A surface rich in prolines and aromatic rings offers a binder good nonpolar contact, but when acidic side chains and exposed backbone lie among the rings, covering it also means accommodating groups that would otherwise face water. This site on an N-acetyltransferase posed that problem to a helical minibinder of 81 residues. All structures and binding outcomes described here were computed, not measured.

Target sequence: MTTITYDTPTLADADALDAMAQESWRRTFAHGYTPADLHAYLAEAYGPTGKLRAHLADPAVTWRVARAEGRIVGYAKLVPPWLKEAGPDEAQLGQLYIDYDWHGRGIAQALMDWSIATARAGGARAMLLTVFEENTRAIRFYAKYGFVHIGDYPFPVGDKIDRDLIMKLDL

Starting binder: MSVRDWRERARALFTPEQEQRLAGEMRRRLEAYKADPGSEALRRAALNAVFDLIEYIPYLQDEALRDEVYEVLQELIDSLR

Modelled complex:
């Protein structure tokens, strides 16, 4: 039986989280890039001076990690809203990611419950997120929580334009 | 911390120099792409600069720059259609 624990990461977790963020990016966007172009983007955006470490050090970004078997297996982060659809008293779930081998263990639910509770404690009236339209597992999961599709966010990936759904949960 | 505190704290974290540097890089890459619109490499470089900046929109103090980021993204989307 595997024990899963949840806590707030520190900068000591930066390498592990950076690797997970790169894997998440790879799985989400590889369809629009050659392997060389994908490698070039990740080398520019991630690593010791990259955006993951900046967000981890940023006190305006709030994190939660799931840990099992001596490593991080999932995470969520709440970010200052960059979606123009987010009102002044609304929150944005910037990312919710589960390691491929750890799906189906209640981790996504625990991280989402934390995200909602944190947003409510901060006085948020709603929480927004984006999700690629073909990610039917994630869309069903968000719909079960009461998120509704309110708009689209076109996202260029290489030579393609992905349709991300903007979903919103009233809190 | 309240969601209003998050927004105010985000804006307090960005210096005018950091804002100018990121905006300048986005504009420089967009201009390079517009001078050679057949270059997939230059388009991707411009896109990457937008990706670096779009998540920082709530940190930007200049409202015109916030609008510009969305406009540059739209221009890059239009170049693919």
């Amino acid at each position: 039986m595997t024990t899963i624990t949840y806590d707030t990461p520190t900068l000591a977790d930066a390498d592990a989280l950076d690797a997970m963020a790169q894997e998440s990016w790879r799985r989400t966007f590889a369809h629009g890039y050659t392997p060389a172009d994908l490698h070039a983007y990740l080398a520019e955006a991630y690593g010791p001076t990259g955006k993951l470490r900046a967000h981890l050090a940023d006190p305006a970004v709030t994190w939660r990690v799931a840990r099992a078997e001596g490593r991080i297996v999932g995470y969520a982060k709440l970010v200052p809203p960059w979606l123009k659809e987010a009102g002044p008293d609304e929150a944005q779930l910037g990312q919710l990611y589960i390691d491929y081998d750890w799906h189906g263990r209640g981790i996504a639910q625990a991280l989402m419950d934390w995200s909602i509770a944190t947003a409510r404690a901060g006085g948020a009236r709603a929480m927004l997120l984006t999700v690629f339209e073909e990610n039917t597992r994630a869309i069903r999961f968000y719909a079960k929580y009461g998120f509704v599709h309110i708009g689209d966010y076109p996202f260029p990936v290489g030579d393609k334009i992905d349709r991300d759904l903007i979903m919103k949960l009233d809190l | 911390m309240s969601v209003r505190d998050w927004r105010e704290r985000a804006r307090a974290l960005f210096t005018p120099e950091q804002e100018q540097r990121l905006a300048g890089e986005m504009r420089r890459r967009l201009e390079a792409y517009k001078a050679d619109p057949g270059s997939e490499a230059l388009r991707r470089a411009a896109l990457n600069a937008v990706f670096d900046l779009i998540e920082y929109i709530p940190y930007l103090q200049d409202e015109a720059l916030r609008d510009e980021v969305y406009e540059v993204l739209q221009e890059l989307i239009d170049s693919l259609r």

In the starting model, the binder's first helix and the following loop lay against target loops bearing Pro59, Pro80 and Asp89. Its third and fourth helices covered target Trp82 and the stretch from Tyr153 to Ile161. A script chose the edits, applying each set to the best design so far, the current lead.

The model said that Ala10Trp + Leu13Phe + Arg29Tyr + Ile77Val greatly weakened the interface. Binder Ala10 and Leu13 had rested against target Pro80 and Pro59, Arg29 had paired with target Glu44, and Ile77 had touched target Pro154, Pro156 and Ile161. The variant could not be placed reliably, so crowding by the new rings and lost contact from the shorter valine remained only possibilities.

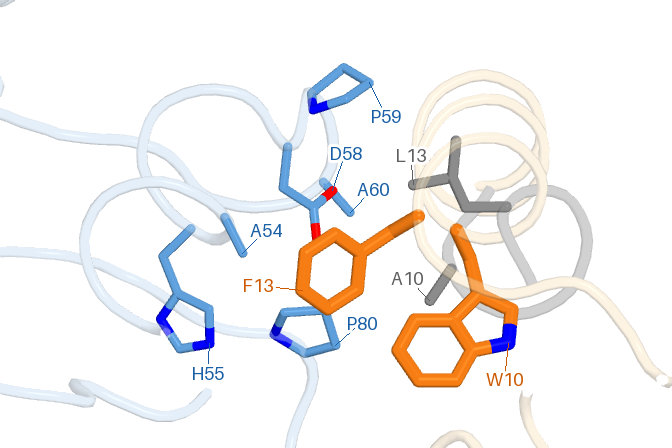
Leu13Phe and Ala10Trp laid onto the earlier pose near target Asp58, Pro59 and Pro80, with old side chains gray, new ones orange and target residues blue. Throughout, dashed lines are the polar contacts of just the one model drawn; only those that persist from model to model count as bonds in the text.

With Arg7Tyr + Asn48Trp + Asp52Phe + Leu80Val, predicted affinity fell steeply. Binder Arg7 had hydrogen-bonded to the target backbone at Gly87 and Pro88, while Asn48 lay against target Tyr41 and Leu80 against target Asp159 and Ile161. Removing Asp52 from beside target Glu44 should have eased a repulsion, but any benefit was hidden in a design whose position was uncertain.

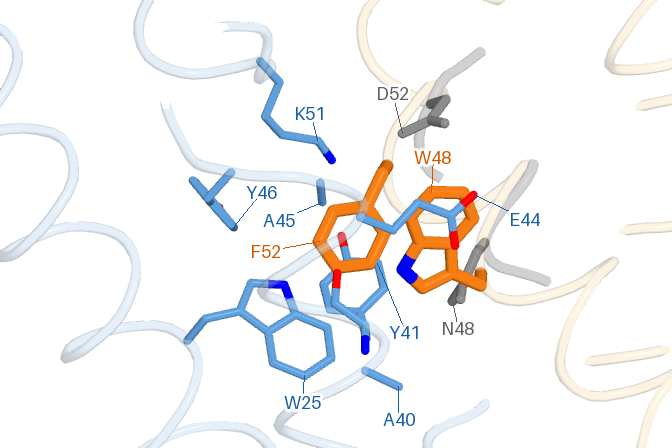
Asn48Trp and Asp52Phe laid onto the earlier pose near target Tyr41, Glu44 and Lys51.

Arg29Lys + Glu55Lys came next, and modelled binding dropped. Binder position 29 lost its salt bridge to target Glu44, while Lys55 leaned on target Trp82 as the glutamate had. The charge reversal near target Lys51 may have been costly, although contacts elsewhere also shifted, including that of binder Leu73 with target Pro156, which was lost.

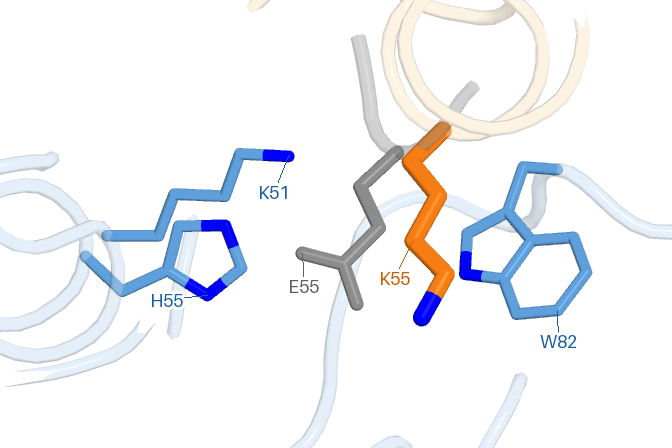
Glu55Lys with target Lys51, His55 and Trp82.

By the model's reckoning, Ser2Glu + Arg4Pro + Glu40Lys + Leu47Phe bound about as well as the current lead. Binder Lys40 turned a like-charge encounter with target Asp159 into a salt bridge, and Phe47 kept the contact with target Pro156. However, Glu2 found no lasting partner, Pro4 gave up the salt bridge to target Asp89, and binder Val3 lost its hold. Gains and losses may have cancelled, and the edits were not kept.

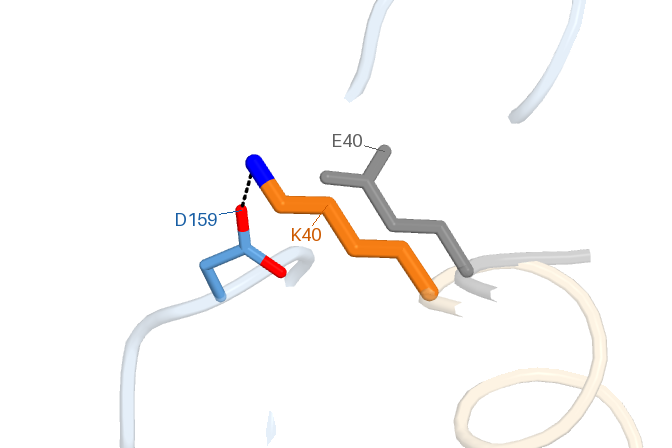
Glu40Lys with target Asp159.

The model indicated that Leu13Met + Arg43Lys + Glu55Asp + Tyr56Met left the interface much weaker. Binder Leu13, Arg43 and Glu55 had met target Pro59, Asp159 and Trp82 respectively, and Tyr56 had only grazed the surface. Aspartate retains glutamate's charge with less reach, but without a dependable structure no single edit could be blamed.

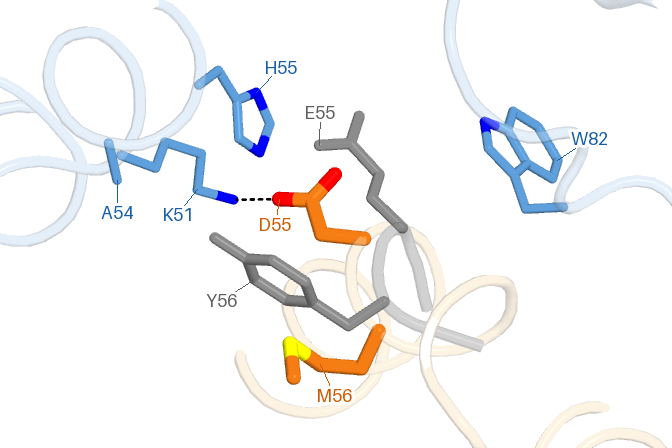
Glu55Asp and Tyr56Met with target Lys51, Ala54, His55 and Trp82.

With Ala10Ser alone, predicted affinity declined. The binder's alanine had sat against target Pro80, whereas serine only brushed Pro80 and Ala60. Binder Trp6 made new contacts there, but Arg7 left target Pro81. A short polar side chain seemed a poor substitute for a nonpolar contact with the proline ring.

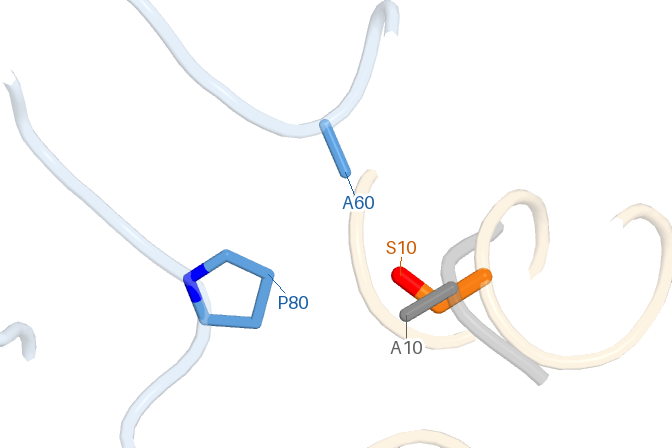
Ala10Ser with target Ala60 and Pro80.

Glu55Leu was tried by itself, and binding dropped sharply in the model, which no longer settled on an arrangement. Leucine might seem a natural neighbor for target Trp82. Yet the binder's glutamate could both lay its methylene groups on that ring and offer a negative charge near target Lys51, and the result suggested that nonpolar contact alone was insufficient.

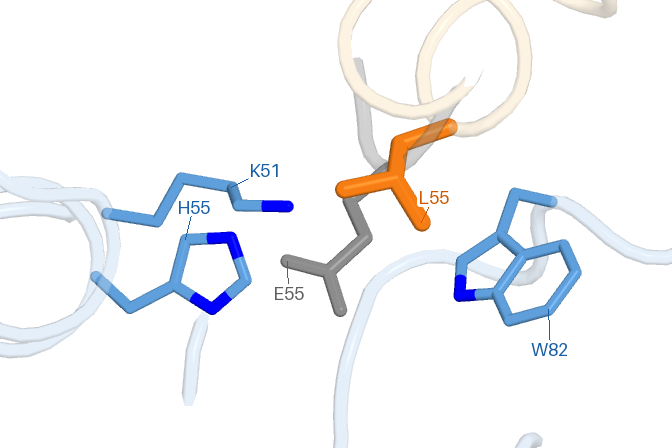
Glu55Leu with target Lys51, His55 and Trp82.

The model rated Glu55Arg + Leu80Met a far weaker binder than the current lead and could not position it with confidence. The edits replaced the binder residues touching target Trp82 and target Asp159 and Ile161. Given the leucine result, losing Glu55 was the likelier cause, though methionine was not tested separately.

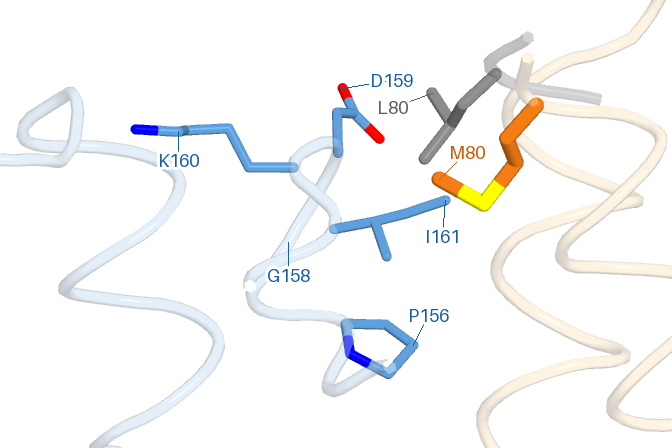
Leu80Met with target Pro156, Asp159 and Ile161.

According to the model, Ser2Thr left the interface essentially intact. Both binder side chains merely skimmed target Gly122, so the added methyl group apparently had little to engage. The current lead was retained.

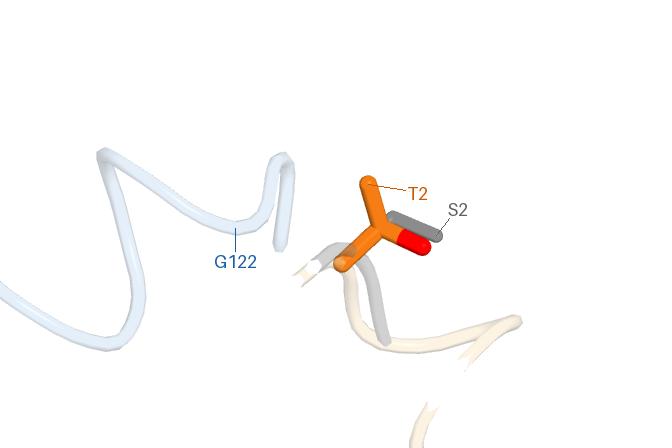
Ser2Thr with target Gly122.

With Ala10Leu + Arg81Lys, expected affinity fell. Binder Ala10 had touched target Pro80, and the terminal Arg81 had touched target Ile161. Branched leucine may have fitted badly beside the proline, but the placement was doubtful and the two effects could not be separated.

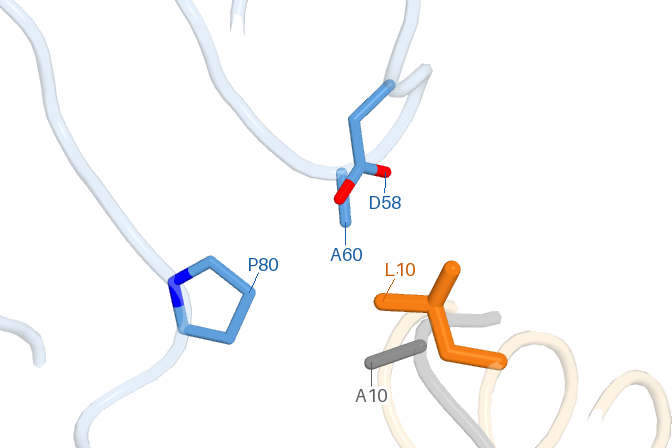
Ala10Leu with target Asp58, Ala60 and Pro80.

Arg29Lys was then tried alone, and modelled binding rose, making this design the current lead. The binder's salt bridge to target Glu44 disappeared and lysine made no persistent replacement, so the contacts did not explain the gain. The result did point to Glu55Lys as the harmful edit in the earlier pair.

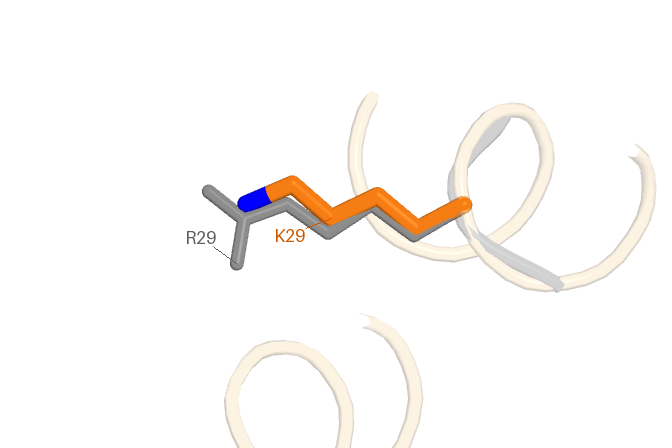
Arg29Lys, with the old binder laid onto the new pose and no target residue close enough to draw.

By the model's estimate, Ala10Arg + Asp52Asn + Tyr70His + Leu73Tyr roughly matched the current lead. Binder Arg10 kept contact with target Pro80 and formed a salt bridge with target Asp58, showing that a long side chain could be accommodated. Asn52 exchanged repulsion for a hydrogen bond to target Glu44, and Tyr73 bonded to the target backbone at Pro154. Against this, His70 lost tyrosine's hydrogen bonds to the target backbone at Trp82 and Lys84, binder Pro58 left target Pro80 and Pro81, and binder Tyr59 lost its bond to target Asp58. The apparent trade was not carried forward.

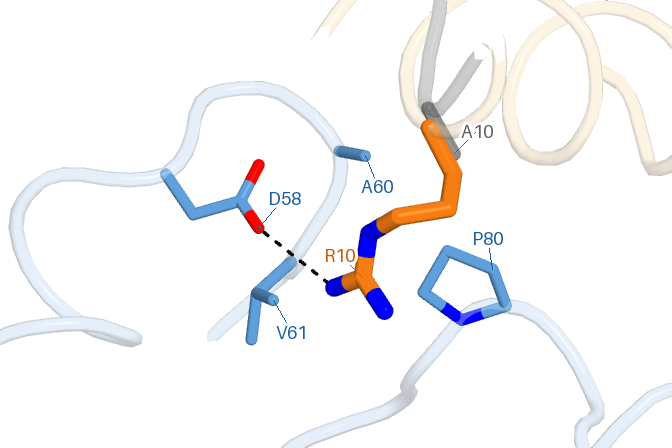
Ala10Arg with target Asp58, Ala60, Val61 and Pro80.

The model said that Arg44Gln + Ser79Lys weakened the interface. In the current lead, binder Arg44 lay against target Asp159 and formed a salt bridge with it, whereas the shorter, neutral glutamine scarcely reached target Gly158. Binder position 79 had no stable contact in either form, making the loss of arginine the more plausible cause.

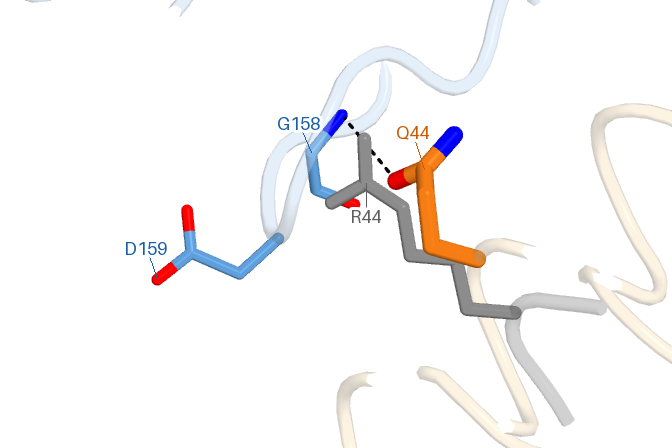
Arg44Gln with target Gly158 and Asp159.

With Pro58Leu + Tyr70Phe, predicted affinity plunged and the binding arrangement became uncertain. Binder Pro58 had nestled against target Pro80, Pro81 and Trp82, a fit that leucine might not reproduce. Phenylalanine lacked the hydroxyl with which binder Tyr70 could bond to the target backbone. Either loss could have mattered.

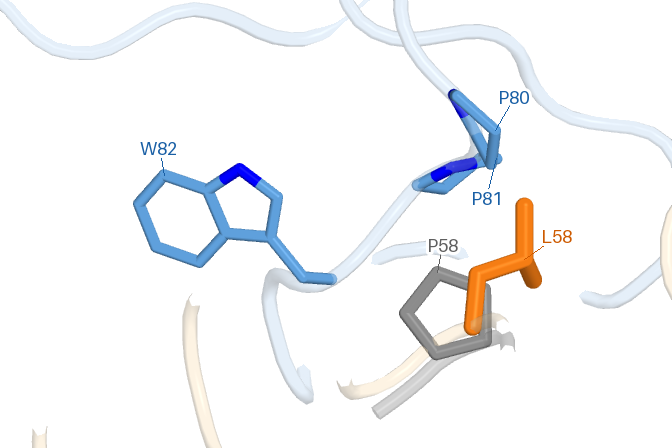
Pro58Leu laid onto the earlier pose near target Pro80, Pro81 and Trp82.

Asn48Lys + Phe51His followed, and binding rose in the model, giving a new current lead. Binder Asn48 had by then no lasting contact, while lysine reached target Pro156. Binder Phe51 had touched target Pro154 and Pro156, whereas histidine lay among target Trp82, Tyr153, Phe155 and Pro156 and hydrogen-bonded to Tyr153. A ring able both to pack and to bond plausibly suited this patch, though neither edit was isolated. Binder Arg44 and Leu47 also gained contacts along this stretch, while Arg7 and Arg9 lost some on the first helix.

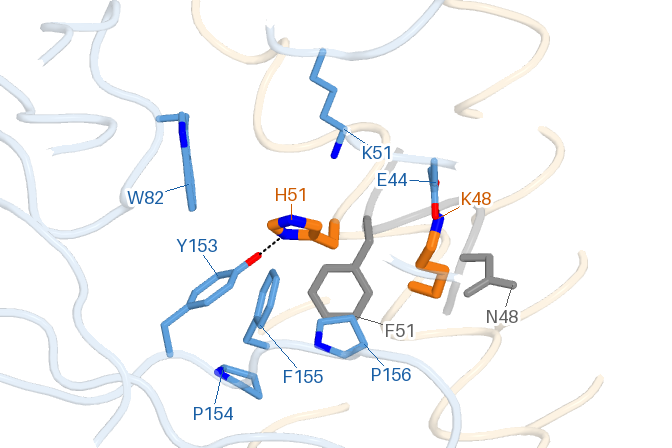
Phe51His and Asn48Lys with target Glu44, Trp82, Tyr153, Phe155 and Pro156.

By the model's reckoning, Arg11Gly + Leu13Phe + Phe14Ile + Leu80Met bound more strongly than the current lead and replaced it. Binder Phe13 rested on target Asp58 as leucine had, and flexible Met80 added target Pro154 to the existing contact with Ile161. Binder positions 11 and 14 made no regular target contact before or after, so any effect was presumably through the loop's shape. The credit belonged to the group, but Leu13Phe and Leu80Met had both appeared in much poorer designs, a reminder that a losing combination does not condemn each member.

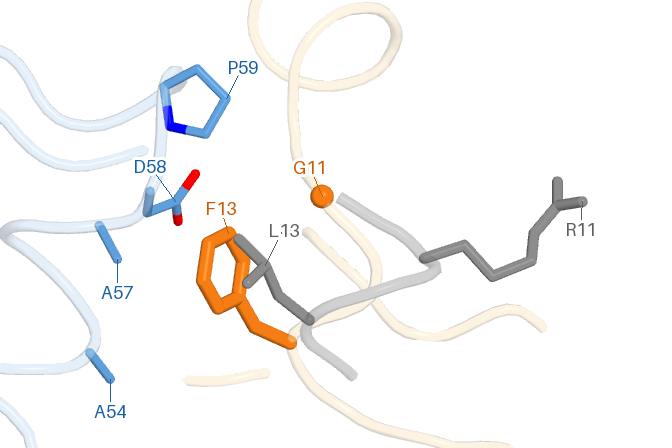
Leu13Phe and Arg11Gly near target Ala54, Ala57, Asp58 and Pro59.

This design was the best overall, with a confidently modelled interface and predicted binding far better than at the start. It carried Arg11Gly + Leu13Phe + Phe14Ile + Arg29Lys + Asn48Lys + Phe51His + Leu80Met.

Final binder: MSVRDWRERAGAFITPEQEQRLAGEMRRKLEAYKADPGSEALRRAALKAVHDLIEYIPYLQDEALRDEVYEVLQELIDSMR

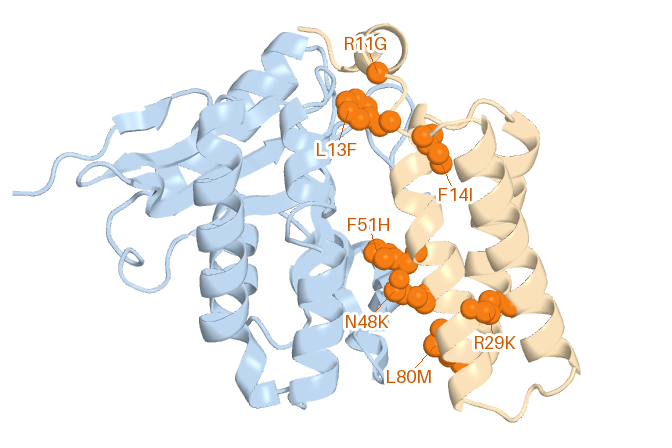
The final complex, with the target pale blue, the binder pale orange and side chains that differ from the start shown as orange spheres.

The predictions favored nonpolar coverage of the target's rings, combined with well-placed polar partners. Along target Tyr153 to Ile161, that meant Leu47, Leu73, Ile77 and Met80 from the binder, with a hydrogen-bonding ring, His51, at Tyr153 and the long Arg44 at Asp159. Around target Trp82, they favored binder Ile54, compact Pro58, Tyr70 with its hydroxyl, and especially Glu55, which in the final model both touched the ring and formed a salt bridge with target Lys51. Binder Lys48 paired with target Glu44, Arg4 with target Asp89, and Tyr59 bonded to target Asp58. Lysine was preferred to arginine at binder position 29, for reasons the contacts left open.

The predictions argued against replacing binder Glu55, since every design that did so fared worse, and against serine at position 10. With less certainty, because those edits came in pairs, they also discouraged neutralizing Arg44 or changing Pro58 and Tyr70 together.